# Editing a nanobody against a DUF2750 protein

The target was a bacterial DUF2750 domain-containing protein.

Target sequence: MSDPLDNIAQFTPEQRLSYLVKECILNKQVWILTDQDGCVMLNTEDEDCTPVWPNEDFAKAWATGDWSECEPKAIDLKTWHSRWTQGLEDDDVAIAVFPSENEEGLVISAQEFDFELKTKARK

Starting nanobody: EVQLVESGGGLVQAGGSLRLSCAASGFTFSRFRMDWYRQAPGKQRVVVASIFGDGFIKYSNSVKGRFTISRDNAKNTVYLQMNSLKPEDTAVYYCAAVRFNLDDPSRIYYWGQGTQVTVSS

Predicted structure:
Amino acid sequence: MSDPLDNIAQFTPEQRLSYLVKECILNKQVWILTDQDGCVMLNTEDEDCTPVWPNEDFAKAWATGDWSECEPKAIDLKTWHSRWTQGLEDDDVAIAVFPSENEEGLVISAQEFDFELKTKARK
Amino acid sequence: EVQLVESGGGLVQAGGSLRLSCAASGFTFSRFRMDWYRQAPGKQRVVVASIFGDGFIKYSNSVKGRFTISRDNAKNTVYLQMNSLKPEDTAVYYCAAVRFNLDDPSRIYYWGQGTQVTVSS
Repeated sequence: MSDPLDNIAQFTPEQRLSYLVKECILNKQVWILTDQDGCVMLNTEDEDCTPVWPNEDFAKAWATGDWSECEPKAIDLKTWHSRWTQGLEDDDVAIAVFPSENEEGLVISAQEFDFELKTKARK
Repeated sequence: EVQLVESGGGLVQAGGSLRLSCAASGFTFSRFRMDWYRQAPGKQRVVVASIFGDGFIKYSNSVKGRFTISRDNAKNTVYLQMNSLKPEDTAVYYCAAVRFNLDDPSRIYYWGQGTQVTVSS
């Protein structure tokens, strides 16, 4: 039986988004990466963005190099919908979808991510 | 404690150059986007240049081609090389360090005290 992490590492960017949305709904939380100064903030494709992950282990695995002292933090889905989506949109900060060591992932708006979560949760 | 200290401002003739420095302490410098802002008399403070920890750079249209932002993560210092200065560049220049807040999802800015740049005709 292959390691589940090995299977996910072969996902396309779109499959990473689908997996992320599914896991966030199932576990009712979104994982971010933090340090004593705040949330990780990246620039990809000329956009400020914050990376998000489906679980703690994926977030921690990404935290290498300059980010090695960062810690994963879970944001419950209710708080994400009510405060994080608005805060990210107000500051023009996008979402980096489930990046890994060798894959930056899709970059989508906070509103688009919120829409995916709400739409898939109704099924 | 977060501290940002600007230096390098002064009086210069139009067409001249200045180099501003901002020394940072009290935070993990490489993880912050660093910005230069300026505030002209009677005007709002506006961003002129930004540089991310990985070296990605943005400029406002008013300074593009004339100003160069850079950073030295080993020295915890950000720089602004200002060339071809115009009287319109006269302002107090502020260094800012920027991250996204954990508890109230919004940008957090830490500000220096500013350094005066005056460009004479």

All structures here were predicted, and every outcome was computed from them rather than measured.

## K to R at position 58

Binder K58 (numbered sequentially along the chain) sat in CDR2 and only grazed target N43 and D46. The arginine mutant ranked higher and became the best design so far. R58 formed a salt bridge with target D48 and hydrogen-bonded to the T44 backbone, probably helped by its longer reach and broad guanidinium group.

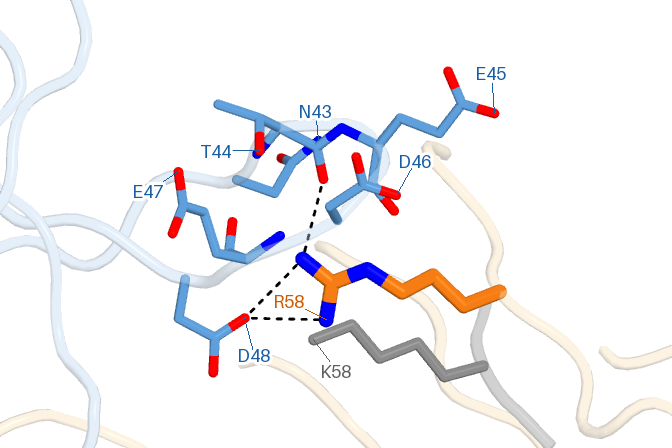
K to R at position 58 near target N43, T44 and D48, with the old side chain gray, the new one orange and target residues blue. Dashes in these pictures mark polar contacts in a single prediction; some don't hold up in repeat predictions, and the text doesn't count them.

## R to G at position 99

In CDR3, R99 paired with target D35, lay against D37 and G38, and hydrogen-bonded to the G38 and C39 backbone. Glycine was expected to reduce affinity sharply, so R99 stayed. No reliable complex emerged, plausibly because removing the side chain removed an anchor.

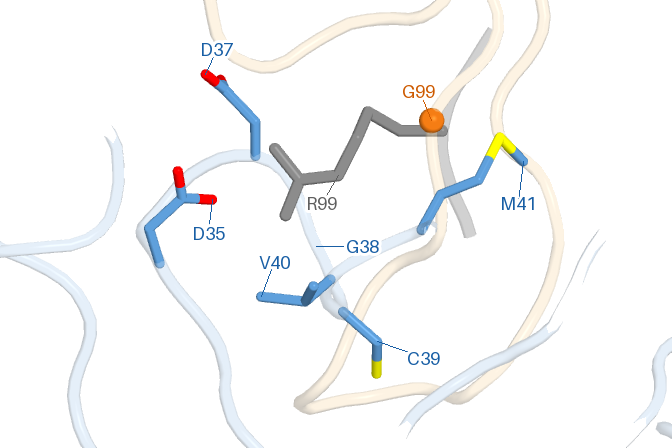
R to G at position 99, overlaid on the earlier pose near target D35, G38 and C39.

## R to Q at position 99

Glutamine, polar but neutral, replaced the arginine that bridged to target D35. This mutant came out far behind in the prediction and was dropped. It could not be placed with confidence, suggesting that hydrogen-bonding ability alone could not replace arginine's charge and reach.

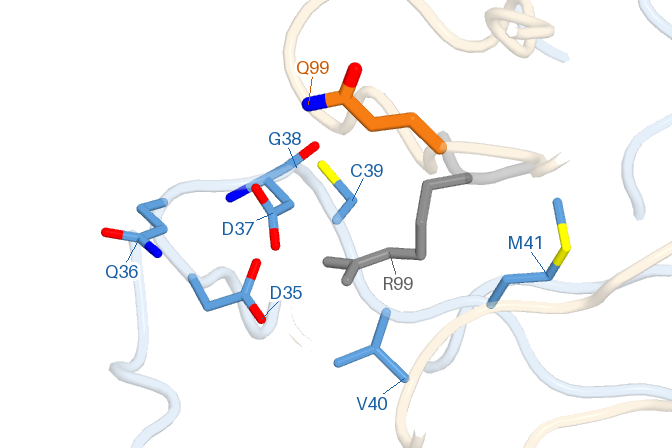
R to Q at position 99, overlaid on the earlier pose near target D35, D37 and G38.

## R to L at position 99

Leucine put a hydrophobic side chain where R99 had rested against target D37 and G38. The edit was predicted to be strongly deleterious and was discarded. The binding geometry was uncertain, but leucine presumably offered little to acidic side chains and backbone carbonyls.

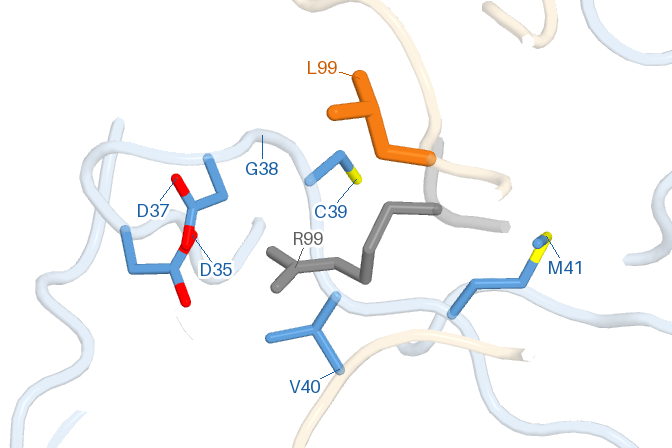
R to L at position 99, with target D35, D37 and G38.

## L to V at position 102

L102 in CDR3 touched target T34 and G38. Valine was expected to enhance affinity and was carried forward. Although smaller, V102 kept those contacts and added target I32, C39, K73 and W84, while binder F100 gained target W84, G87 and L88 and lost V40 and C49. The compact side chain may have let the loop settle more snugly.

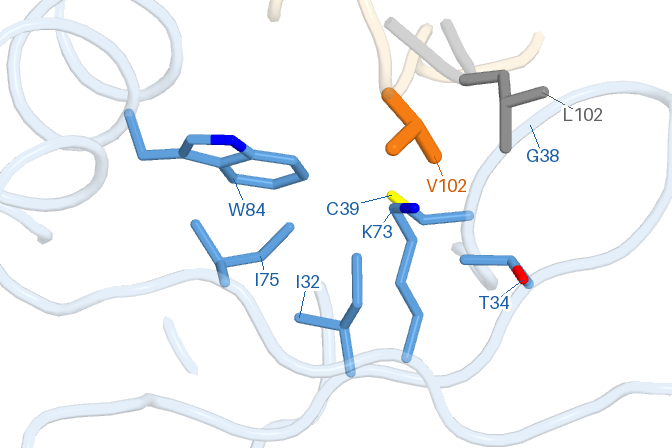
L to V at position 102, among target I32, T34, K73 and W84.

## F to L at position 52

F52 in CDR2 leaned on target N43. With leucine, the design ranked lower, so phenylalanine remained. L52 touched both target L42 and N43, which leaves the decline unexplained by contacts alone.

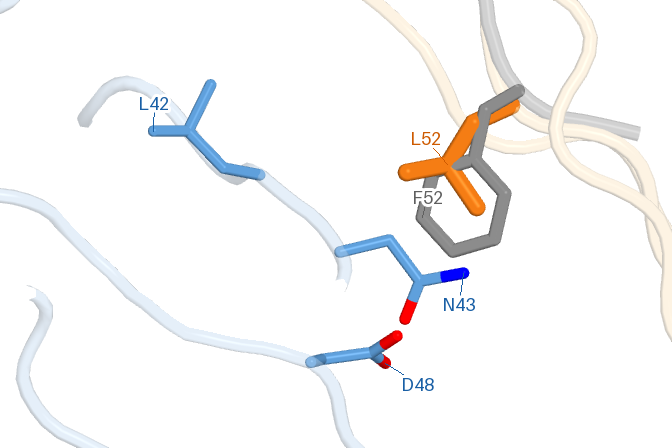
F to L at position 52, beside target L42 and N43.

## R to H at position 31

R31 in CDR1 formed salt bridges with target D35 and E69, hydrogen-bonded to the D66 backbone and lay against W67 and C70. The histidine mutant was expected to be a much weaker binder and was set aside. H31 retained target D66 and W67 and hydrogen-bonded to D35, but the salt bridges vanished. A shorter, mostly neutral residue likely suited this acidic patch poorly.

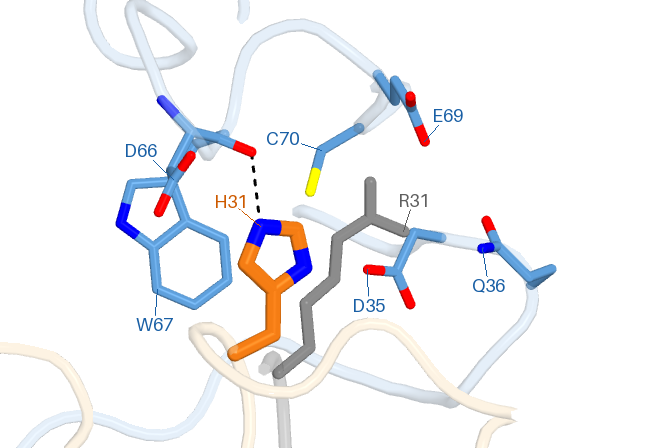
R to H at position 31, near target D35, D66, W67 and E69.

## F to R at position 100

F100 in CDR3 nestled among target C39, M41, W84, G87, L88 and V93, its backbone hydrogen-bonded to that of C39. Arginine ranked far lower and was not kept. R100 preserved the backbone bond and gained a salt bridge with target D91, but lost W84, G87 and V93. The charge pair apparently could not repay the lost hydrophobic packing.

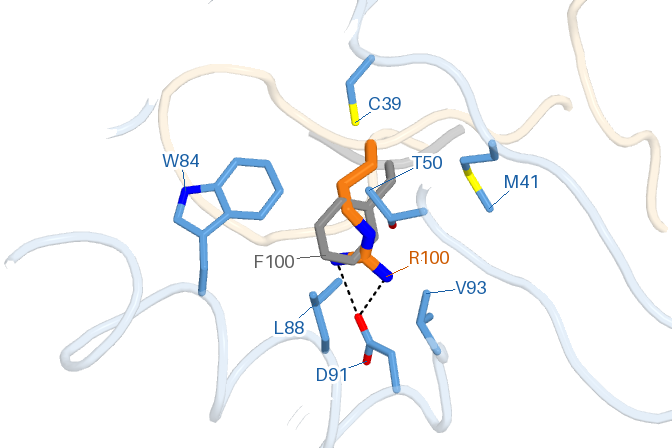
F to R at position 100, among target C39, W84, L88 and D91.

## V to T at position 102

Threonine swapped a methyl for a hydroxyl on V102, whose target neighbors included I32, C39 and W84. The prediction put this mutant far behind, and valine stayed. T102 lost those neighbors, though it made a backbone hydrogen bond to target K73, which also paired with binder D103. With the shape nearly unchanged, polarity in a greasy site was the likely problem.

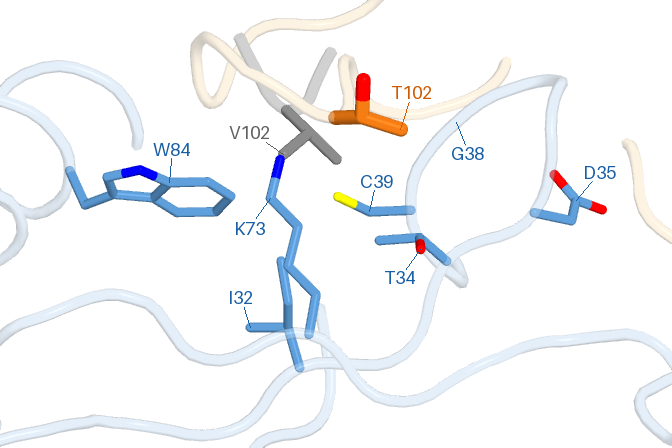
V to T at position 102, among target I32, T34, K73 and W84.

## R to E at position 99

Glutamate reversed the charge of R99, the partner of target D35. A large reduction in affinity was expected, and the edit was rejected. The prediction found no dependable binding arrangement. Arginine's bonds were gone, and repulsion from target D35 and D37 may have added to the cost.

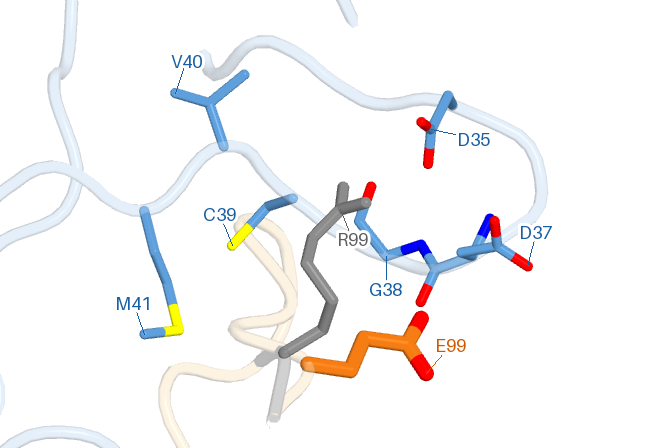
R to E at position 99, overlaid on the earlier pose near target D35 and D37.

## F to S at position 56

F56 in CDR2 rested on target N43 and E45. Serine was predicted to be beneficial and joined the best design so far. S56 stayed against target N43 and added a hydrogen bond to it. A small hydroxyl group probably matched this polar surface better than an aromatic ring.

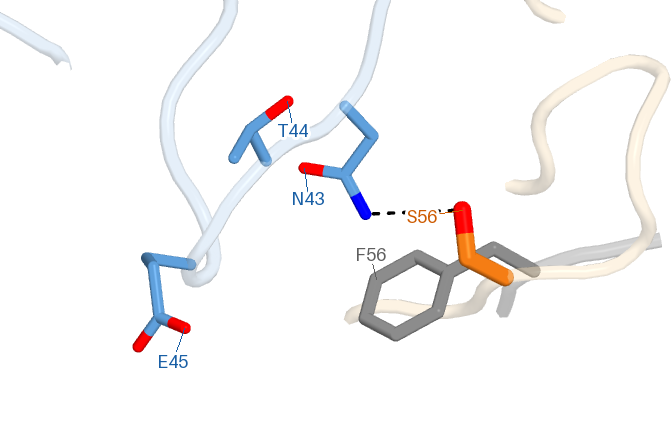
F to S at position 56, beside target N43, T44 and E45.

## R to Y at position 31

Tyrosine replaced R31, which paired with target D35 and contacted D66, W67 and C70. The mutant ranked far lower, so arginine was retained. Y31 touched all of these and hydrogen-bonded to the target backbone at D66 and E69, but made no salt bridge. As with histidine, the missing positive charge seemed to matter most.

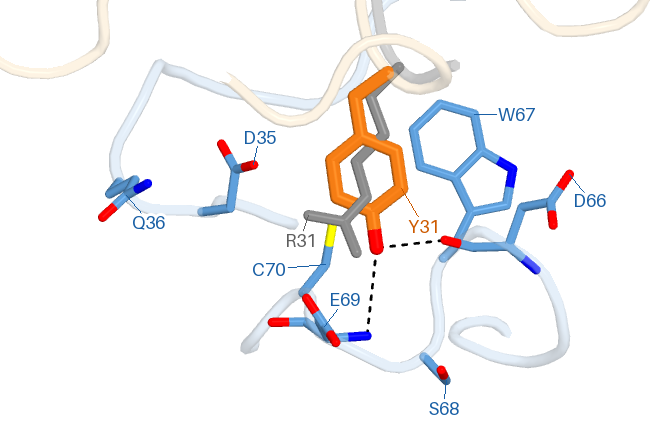
R to Y at position 31, near target D35, D66, W67 and E69.

## F to D at position 100

Aspartate took the place of the ring that sat against target W84, L88 and V93. Predicted to be highly deleterious, the edit went no further. No trustworthy complex was obtained. Together with the arginine mutant, this suggested that the hydrophobic patch tolerated neither charge.

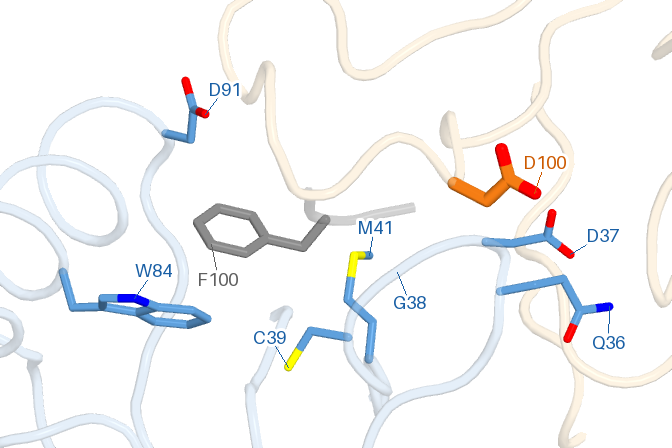
F to D at position 100, overlaid on the earlier pose near target C39, W84 and D91.

## D to E at position 104

D104 in CDR3 formed a salt bridge with target R83. Glutamate, one methylene longer, came out ahead in the prediction and was adopted. Yet E104 only brushed R83. Binder R33 gained target M41, while binder F100 and R107 lost some packing, so the contacts did not explain the improvement.

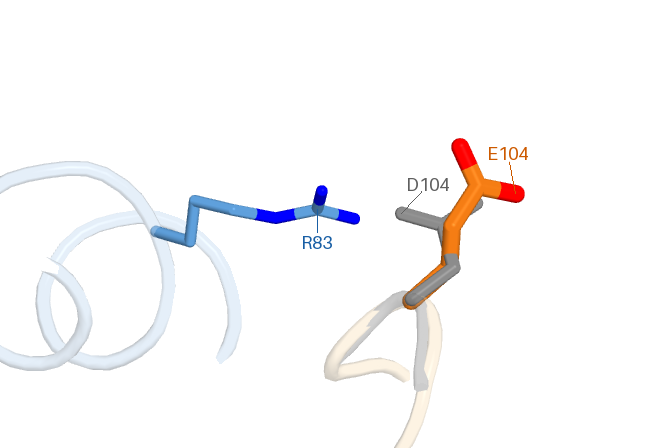
D to E at position 104, beside target R83.

## F to I at position 52

In the best design so far, F52 touched target L42 and N43. The isoleucine mutant was expected to be a weaker binder and was left behind. I52 kept both contacts, although binder T28 lost its hydrogen bonds to target Q36 and D37. Since leucine also fell short, a flat ring may fit here better than a branched chain.

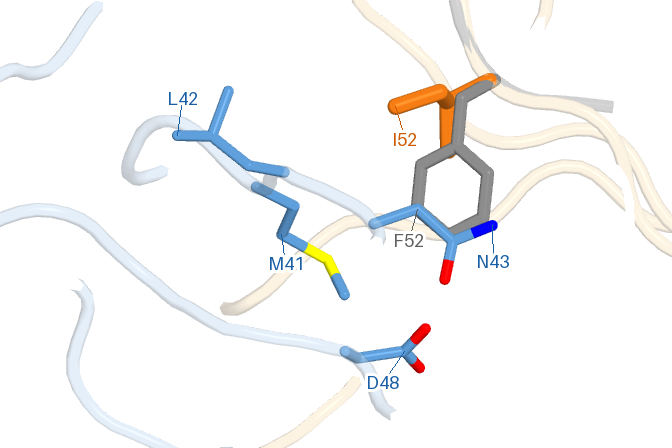
F to I at position 52, beside target M41, L42 and N43.

## S to R at position 30

S30 in CDR1 lay against target D66. Arginine was predicted to be roughly neutral, and serine stayed. R30 added a salt bridge with D66, whose benefit was perhaps offset by the cost of desolvating and ordering a flexible side chain.

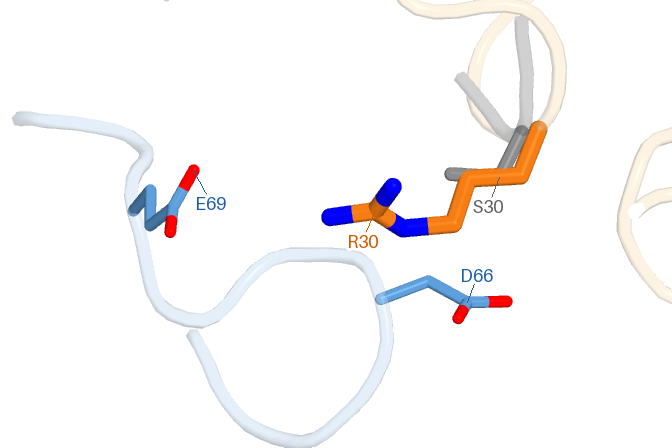
S to R at position 30, near target D66 and E69.

## What this target wants from a binder

The best design overall combined K to R at position 58, L to V at position 102, F to S at position 56 and D to E at position 104. It ranked far higher than the start, with a confidently predicted interface.

Final nanobody: EVQLVESGGGLVQAGGSLRLSCAASGFTFSRFRMDWYRQAPGKQRVVVASIFGDGSIRYSNSVKGRFTISRDNAKNTVYLQMNSLKPEDTAVYYCAAVRFNVDEPSRIYYWGQGTQVTVSS

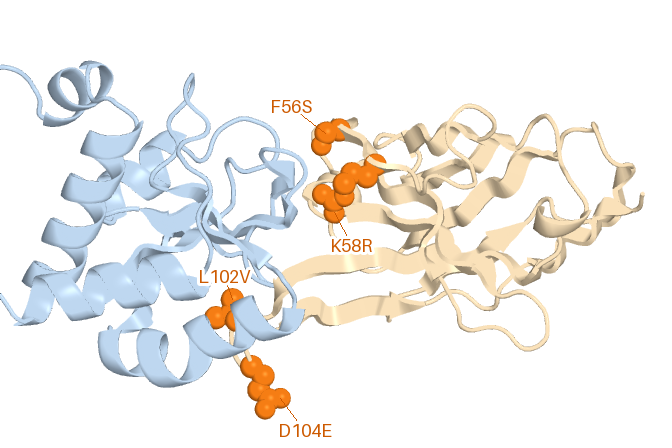
The final complex, with the target pale blue, the binder pale orange and the side chains changed from the start as orange spheres.

The predictions favored arginine at binder positions 31 and 99, both paired with target D35, and at 58, which joined binder R33 and R107 around target D48. They also favored nonpolar side chains in CDR3: phenylalanine at 100 against target W84, L88 and V93, and compact valine at 102 against target I32 and W84. Around target N43, they preferred an aromatic ring at binder position 52 and a small hydrogen-bonding residue at 56. Glutamate was favored at 104, for unclear reasons.

By the same predictions, the edits to avoid were replacing binder R31 or R99, putting charge at 100 or polarity at 102, and trading the ring at 52 for a branched chain. A new salt bridge alone did not guarantee higher predicted affinity.